User: The target is an Arabidopsis NYN domain-containing protein, or possibly one domain of it: MGEAITALLWDLEDFPIPNGRCLCSFVENIKSALRDAGYLSDSVTIYVYSDTKNESPPAFWHEFIHAGILVRHVGDNHSRVMSMIEDIVLFGRVNRDDYGSGTGTPKHLIVVSKSIPEDPLLVRALEAMKGKGYNILLAQHDEHDDYDVALAIASDVWVWETLFDGGEPLGPYVTDTDSEE

The starting design is an antibody Fv: VH: QVQLVQSGAEVKKPGASVKVSCKASGYDFTSAYIHWVRQAPGQGLEWMGTILNEYGLTNYAQKFQGRVSMTRDTSTSTVYMELSSLRYEDTAVYYCARRKLRSSDDSSSSSRVYLDYWGQGTLVTVSS VL: QSVLTQPASVSGSPGQSITISCTGTSSDVGRIDYVSWYQQHPGKAPKLMIYEVSKRPSGVSSRFSGSKSGNTASLTISGLQAEDEADYYCFSPSKYNNYVFGGGTKLTVL

Structure prediction before any mutation:
Amino acid sequence: MGEAITALLWDLEDFPIPNGRCLCSFVENIKSALRDAGYLSDSVTIYVYSDTKNESPPAFWHEFIHAGILVRHVGDNHSRVMSMIEDIVLFGRVNRDDYGSGTGTPKHLIVVSKSIPEDPLLVRALEAMKGKGYNILLAQHDEHDDYDVALAIASDVWVWETLFDGGEPLGPYVTDTDSEE
Amino acid sequence: QVQLVQSGAEVKKPGASVKVSCKASGYDFTSAYIHWVRQAPGQGLEWMGTILNEYGLTNYAQKFQGRVSMTRDTSTSTVYMELSSLRYEDTAVYYCARRKLRSSDDSSSSSRVYLDYWGQGTLVTVSS
Amino acid sequence: QSVLTQPASVSGSPGQSITISCTGTSSDVGRIDYVSWYQQHPGKAPKLMIYEVSKRPSGVSSRFSGSKSGNTASLTISGLQAEDEADYYCFSPSKYNNYVFGGGTKLTVL
């Protein structure tokens, strides 16, 4: 019996809530974005990483709690990335197919972080999860951003505001071998 | 009770390889990293690298890139460190040490970046 | 090369308090907020004494305390005893999930 599952790992310091939005429909928007892109998921577990010195008011954090979102308040960028790697590993351990079902239930990781091109251990953790059958899904700030690592790892990439709103990923990843025109 | 037991002392010639084992017991082997730290005679502690045993993810100090390999066998709860192309300056005591992952119910914002349990050490002597 | 600087040696008499410093060279390396301290007696494996700057593991005497100020962490041993004579190392994460030890401090009692 397999359940299609997703973890969304969100570096809040690098990717704030888009201007004028709230978390009220966020989980449903993520599910809609996944479904419309062909990634079925029965559940989405969301991890948020923020600096301990983030001075947002308590009401801001209560939105996350109300949405059922785990917020990790950590010391700096290094701590946010380390916590993210550990949550990926823990998510994989809790959800592994230990009993040899062999069904390969759909599993997705959405990673919202600027650290992917710069942190080799995070990249290797995502590659390992991809080797375990996870679809790696990424977000970036702008449709003109260029993530070489994203092209090598990801099944799909969104502009963050579009993903937040439940919209479509950036165009398909195709090889340029079709340049014979 | 958490315990890390390492393999016995070794004597090697320059250019050879050595493989040191570290057998873990008393905890869930998949819930931790194992770090390798060495100490040359009369010298301080030197970090060599780490392995996260769940997926065998490794990260090595730049100094050892290309010479060190860390692996694990989950069925025996054992981590291995192999150092190749040995030189006289590789003579040292080699320690394995555990860095525990956060527990699944830990709401703490702090990462665990400390080495709470250590193996007894393995002396590797490189001589001709 | 080490980016955590410790004094090579410190000394004190029984009953005194002594402090061992550990200074990082940049905020990206030697992250003082995550420093841990290890005691090593001759011929023995290191033992964790302090983690996350100031926390003591179970079984470590309250005579050992840790603090930080700016880019320097400190290990303080109060009520110095003969068995405290050992080498002491600070340890911290650095960039790209690497780690670094300080150079070590030899504590001599009396």

How does it sit on the target?

Model: All structures and outcomes here are computed predictions, untested by experiment. Numbering runs sequentially along each chain; binder residues carry VH or VL, and unprefixed residues are the target's.

The Fv lies across two helical stretches, H78 to V94 and P120 to K132. In CDR-H3, VH R99 and VH R102 form salt bridges with E86, the latter also with D87. CDR-H2 covers V89 and A125, while VH T30 hydrogen-bonds to R93. The light chain meets D76, H78, S79, E118 and L121.

User: Each step mutates the best design so far, the parent sequence. Rate VH S111→R as positive, negative or null for predicted affinity.

Model: Negative, most likely. VH S111 rests against M82 and hydrogen-bonds to S83. The arginine variant has no reliable pose, so its contacts are unknown, but a long, charged side chain may not fit so close to the helix. The serine stays.

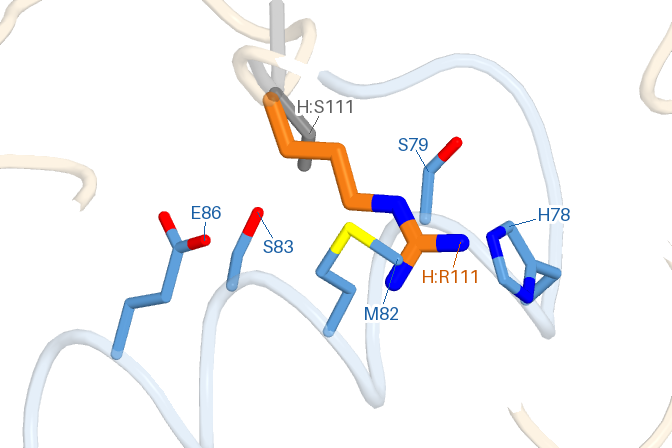
VH S111→R laid onto the parent's pose near M82, S83 and E86, with the old side chain gray, the new one orange and target residues blue. Throughout, dashed lines are the polar contacts of just the one model drawn; the discussion ignores those that don't recur across predictions.

User: Indicate whether VH S109→H raises, lowers or preserves predicted binding.

Model: Preserves it. The serine only grazes R72 and H73. Histidine leans on R72, while VH T30 loses a hydrogen bond to R93. Extra contact at this edge seems to buy little, and the parent sequence stands.

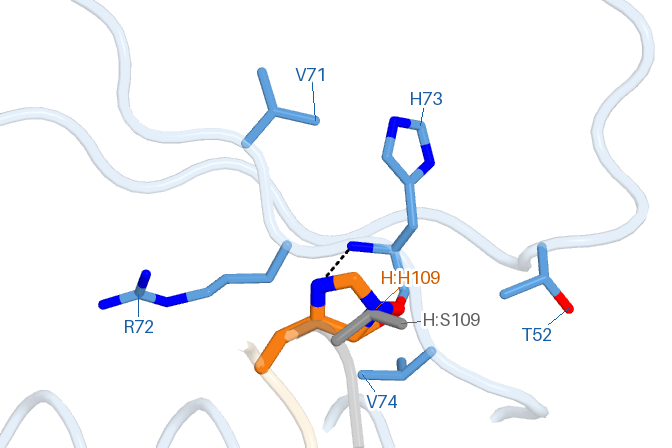
VH S109→H beside target R72, H73 and V74.

User: Is the modelled interaction likely to be reinforced by VL P93→L?

Model: Yes, likely reinforced, and by a large margin. Proline contacts H78, whereas leucine reaches both H78 and M82, probably burying more of the nonpolar surface formed by the histidine ring and methionine side chain. VL K95 also meets H78, and VH Y55 gains a hydrogen bond to the R93 backbone, though VH E54 stops resting against R93. This variant becomes the parent sequence.

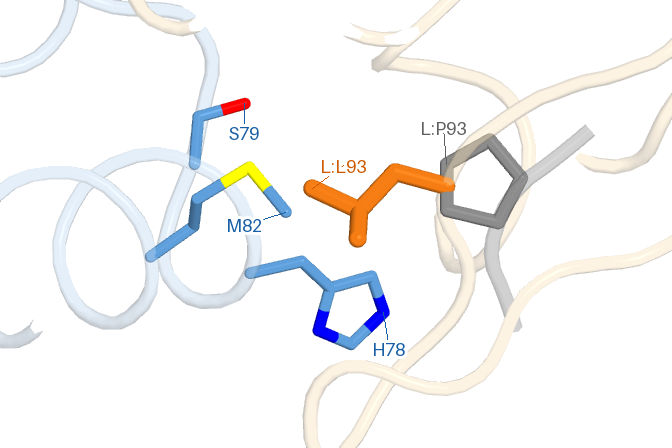
VL P93→L with target H78, S79 and M82.

User: Does VL S94→A undermine what the parent sequence already does well?

Model: No, it builds on it, with better predicted binding. Both residues merely brush H78, so the contacts don't explain the gain. Removing the hydroxyl might help CDR-L3 settle, but that is conjecture. The alanine is carried forward.

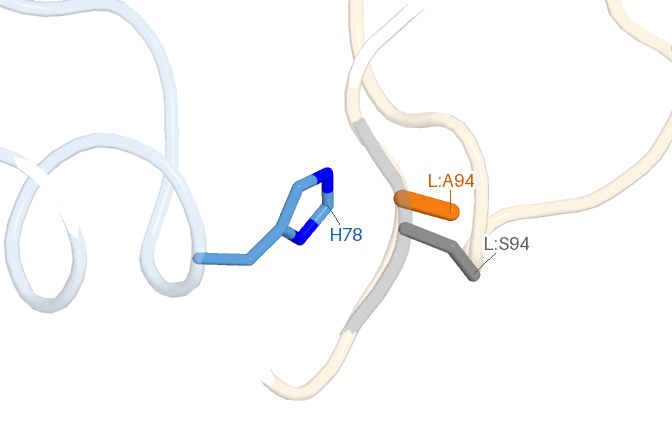
VL S94→A near target H78.

User: Is the VH T58→E variant predicted to bind more tightly than the parent sequence?

Model: No, predicted binding is essentially unchanged. Glutamate keeps the threonine's backbone hydrogen bond to R124 and adds a salt bridge to it. Such pairs often barely repay the cost of shedding water, which may be the case here. The threonine stays.

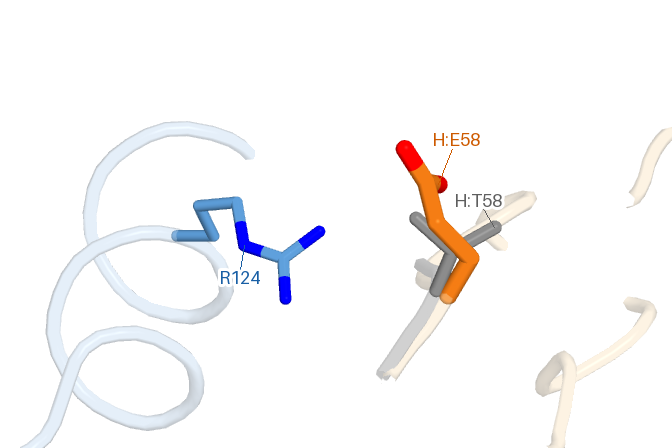
VH T58→E with target R124.

User: How would you rate VH S31→K for predicted affinity?

Model: Negative, most likely. Serine hardly reaches R93, while lysine presses against it, bringing positive charges together. VH T30 loses its backbone hydrogen bond to R93, although VH R102 gains contact with E86. Crowding, repulsion or both could be responsible, and the mutation is dropped.

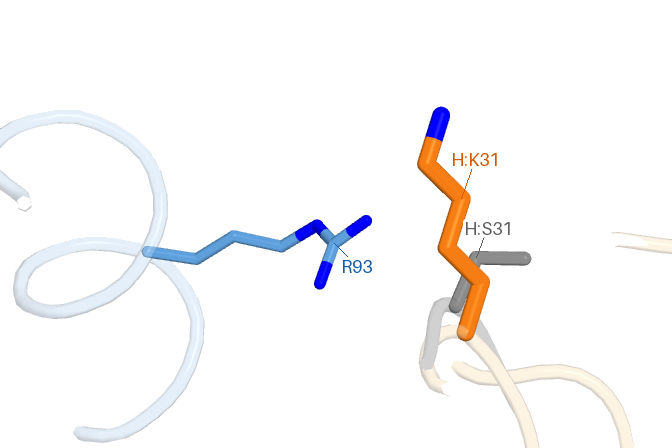
VH S31→K with target R93.

User: Does VH L57→F raise, lower or preserve predicted binding?

Model: Lowers it, sharply. Leucine nestles against R124 and A125. Phenylalanine keeps A125 but trades R124 for L121, and VH Y55 loses its hydrogen bond to the V89 backbone. The rigid ring probably fits this spot poorly and disturbs CDR-H2. Leucine remains.

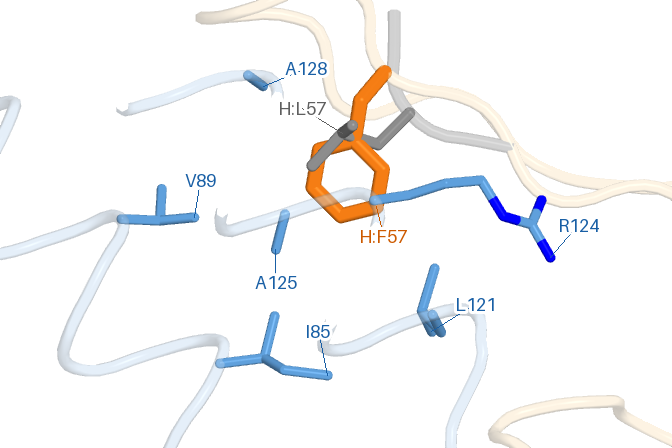
VH L57→F among target V89, L121, R124 and A125.

User: Is VH S31→N + VL I32→L + VL N98→Q likely to reinforce the modelled interaction?

Model: No, likely undermined, and severely. VH N31 skims L90 as well as R93, and neither VL position contacts the target steadily before or after. VH S111 loses a hydrogen bond to E86, while new ones link VH R102 to the S83 backbone and the VL L93 backbone to H78. These shifts don't clearly explain so large a drop or single out a mutation. None is kept.

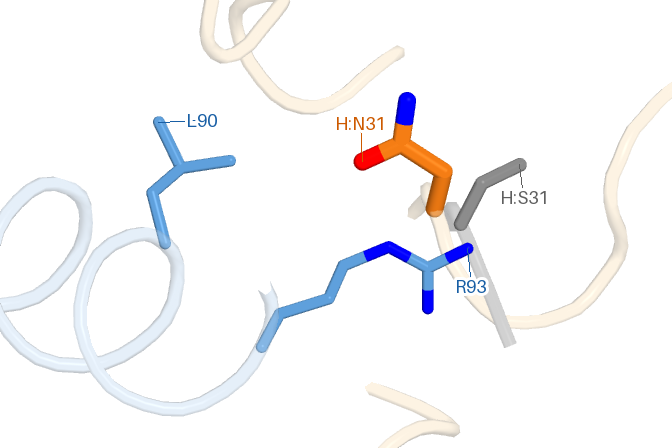
VH S31→N near target L90 and R93.

User: Does VL Y99→W undermine the parent sequence's predicted binding?

Model: No, it keeps pace. Tyrosine is only just within reach of M82, and the larger tryptophan lies against it. However, VH S111 loses its own M82 contact, so one may simply replace the other. The parent sequence is unchanged.

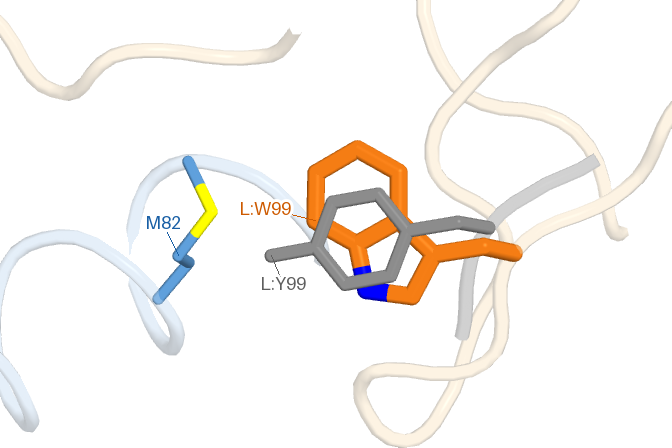
VL Y99→W with target M82.

User: Is the VL I32→L + VL N97→S + VL Y99→F variant expected to bind more tightly?

Model: Yes, it is predicted to bind more tightly. VL N97 touches M82 and L121; the smaller serine gives up M82, keeps L121 and hydrogen-bonds to D119 through both backbone and side chain. VL F99 settles against M82, as aromatic rings often do with methionine, while VH V113 loses that contact. VL L32, like the isoleucine, makes no lasting contact. Polar pairing at D119 and nonpolar cover for M82 plausibly help, but no mutation can be credited alone. All three enter the parent sequence.

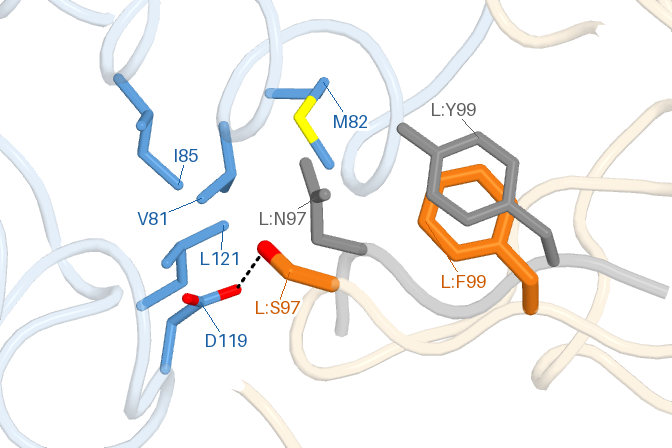
VL N97→S and VL Y99→F with target M82, D119 and L121.

User: Rate VH S31→E + VL Y34→L + VL S97→R for predicted affinity.

Model: Strongly negative, most likely. VH E31 forms a salt bridge with R93. VL R97 exchanges the serine's hydrogen bonds to D119 for a salt bridge and spreads over V81, M82 and L121. But VL L34 loses the tyrosine's contact with S79, and backbone hydrogen bonds vanish from VL S27 and VL D28 to H78 and from VL R31 to D76. A loosened CDR-L1 may outweigh the new charge pairs, though the cause can't be isolated. The set is discarded.

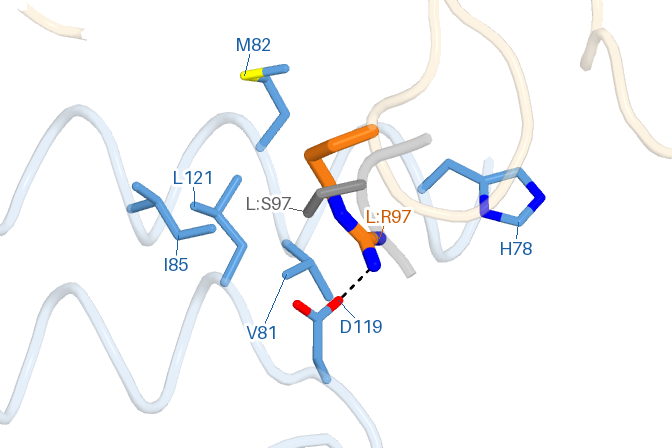
VL S97→R among target V81, M82, D119 and L121.

User: Indicate whether VH Y33→W + VH L101→F + VL Y96→R raises, lowers or preserves predicted binding.

Model: Preserves it. VH W33 retains the tyrosine's hydrogen bond to E86 and reaches L121. VH F101 adds V89 and R93 to the leucine's E86 and L90 contacts. Where VL Y96 rests on E118, arginine bonds to that residue's backbone and touches P120. Meanwhile VH D28 and VH T30 lose polar links to R93, and VH Y55 its bond to V89. Gains and losses appear to cancel, so the parent sequence stands.

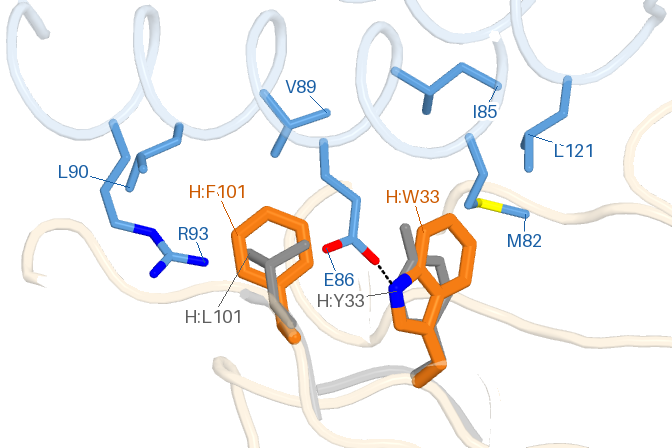
VH L101→F and VH Y33→W with target E86, V89, L90, R93 and L121.

User: Is the modelled interaction likely to be reinforced by VH Y33→H + VH R102→V + VL G30→R?

Model: No, likely undermined to a large degree. VH H33 preserves the E86 hydrogen bond, and VL R30, like glycine, only grazes D76 and H78. VH V102 still touches E86 but forfeits the arginine's salt bridge with D87, backbone bond to E86 and contact with L90. The VH S111 bond to E86 and VH Y55 bond to V89 also go. Losing arginine at this acidic patch is a plausible cause, even though it sits near the like-charged R72, but it is not tested alone. Nothing carries forward.

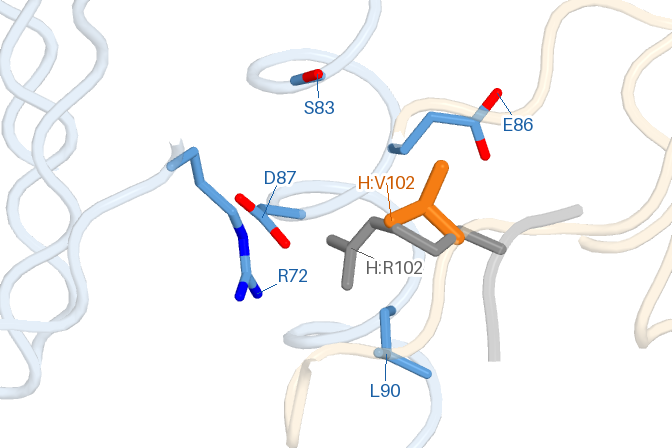
VH R102→V near target R72, E86, D87 and L90.

User: Does VH D28→H + VH S111→G + VL L93→A undermine what the parent sequence does well?

Model: Yes, it is predicted to undermine it. VH H28 loses the aspartate's salt bridge with R93, VH G111 lacks the hydroxyl that bonds to E86, and VL A93 is too short to cover H78 and M82 as leucine does. CDR-L1 also sheds backbone bonds to H78 and D76. Each mutation removes a contact, so any could contribute, and the set is dropped.

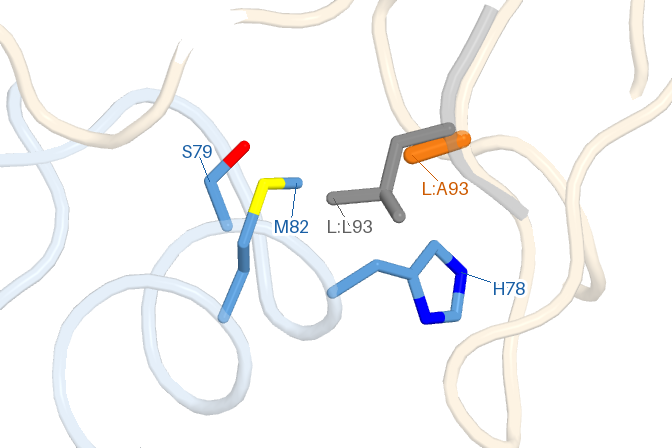
VL L93→A with target H78, S79 and M82.

User: Is the VH T30→A variant predicted to bind more tightly?

Model: No, modelled binding is essentially unchanged. Alanine keeps the backbone hydrogen bond to R93 but loses the one from threonine's hydroxyl. The VH D28 salt bridge also goes, while VH S31 picks up a hydrogen bond to R93, suggesting that this arginine can switch partners. The threonine stays.

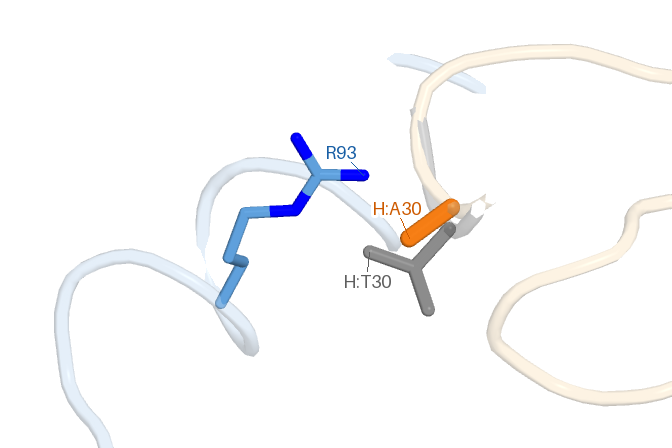
VH T30→A with target R93.

User: Rate VH Y33→W + VH S103→E + VL R31→D for predicted affinity.

Model: Null, most likely. VH W33 keeps the E86 hydrogen bond and meets I85 and L121. VH E103 loses the serine's faint contact with L90. VL D31 puts a negative charge near D76, yet retains the arginine's backbone hydrogen bond to it. Elsewhere, VH N59 bonds to R124 and the VH D106 backbone to R72. These additions may offset the repulsion, and the parent sequence stands.

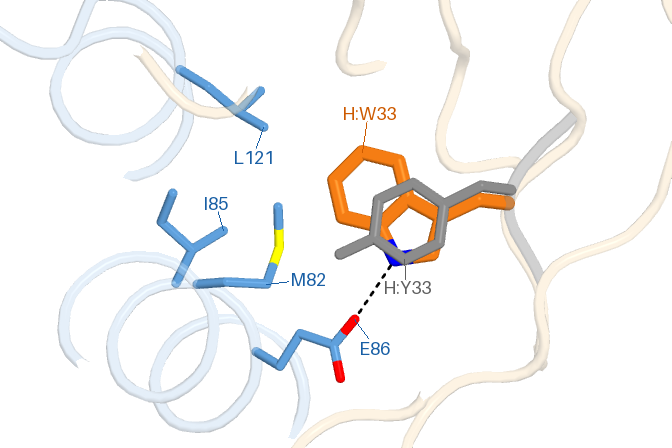
VH Y33→W among target I85, E86 and L121.

User: Which design comes out best overall?

Model: The one carrying VL I32→L + VL P93→L + VL S94→A + VL N97→S + VL Y99→F, with VH unchanged. It is predicted to bind far better than the start, with a confidently modelled interface.

Its sequence is: VH: QVQLVQSGAEVKKPGASVKVSCKASGYDFTSAYIHWVRQAPGQGLEWMGTILNEYGLTNYAQKFQGRVSMTRDTSTSTVYMELSSLRYEDTAVYYCARRKLRSSDDSSSSSRVYLDYWGQGTLVTVSS VL: QSVLTQPASVSGSPGQSITISCTGTSSDVGRLDYVSWYQQHPGKAPKLMIYEVSKRPSGVSSRFSGSKSGNTASLTISGLQAEDEADYYCFSLAKYSNFVFGGGTKLTVL

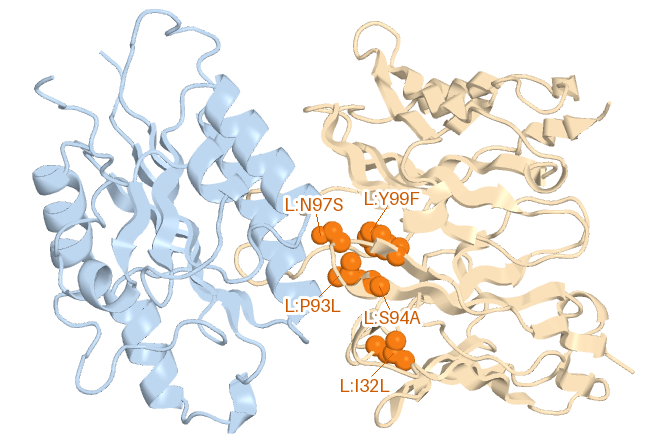
The whole final complex, with the target pale blue, the binder pale orange and side chains that differ from the start as orange spheres.

User: What does this target want from a binder?

Model: The predictions favor nonpolar cover for H78 and M82, above all from leucine at VL 93, with alanine beside it at VL 94. They also favor serine at VL 97, bonding to D119, together with phenylalanine at VL 99 against M82, though these are supported only as part of a set.

The best model meets the acidic E86 and D87 with arginines at VH 99 and VH 102 and hydrogen-bond donors at VH 33 and VH 111. Leucine at VH 57 fits against R124 and A125, VH Y55 holds V89, and CDR-L1 anchors to D76 and H78 through its backbone. R93 takes acidic or polar partners, with some freedom in which ones.

The predictions argue against arginine at VH 111, phenylalanine at VH 57 and lysine at VH 31, and, less directly, against giving up VH R102 or VL Y34. An added salt bridge or larger ring is no guarantee of better predicted binding, especially when existing contacts are lost along the way.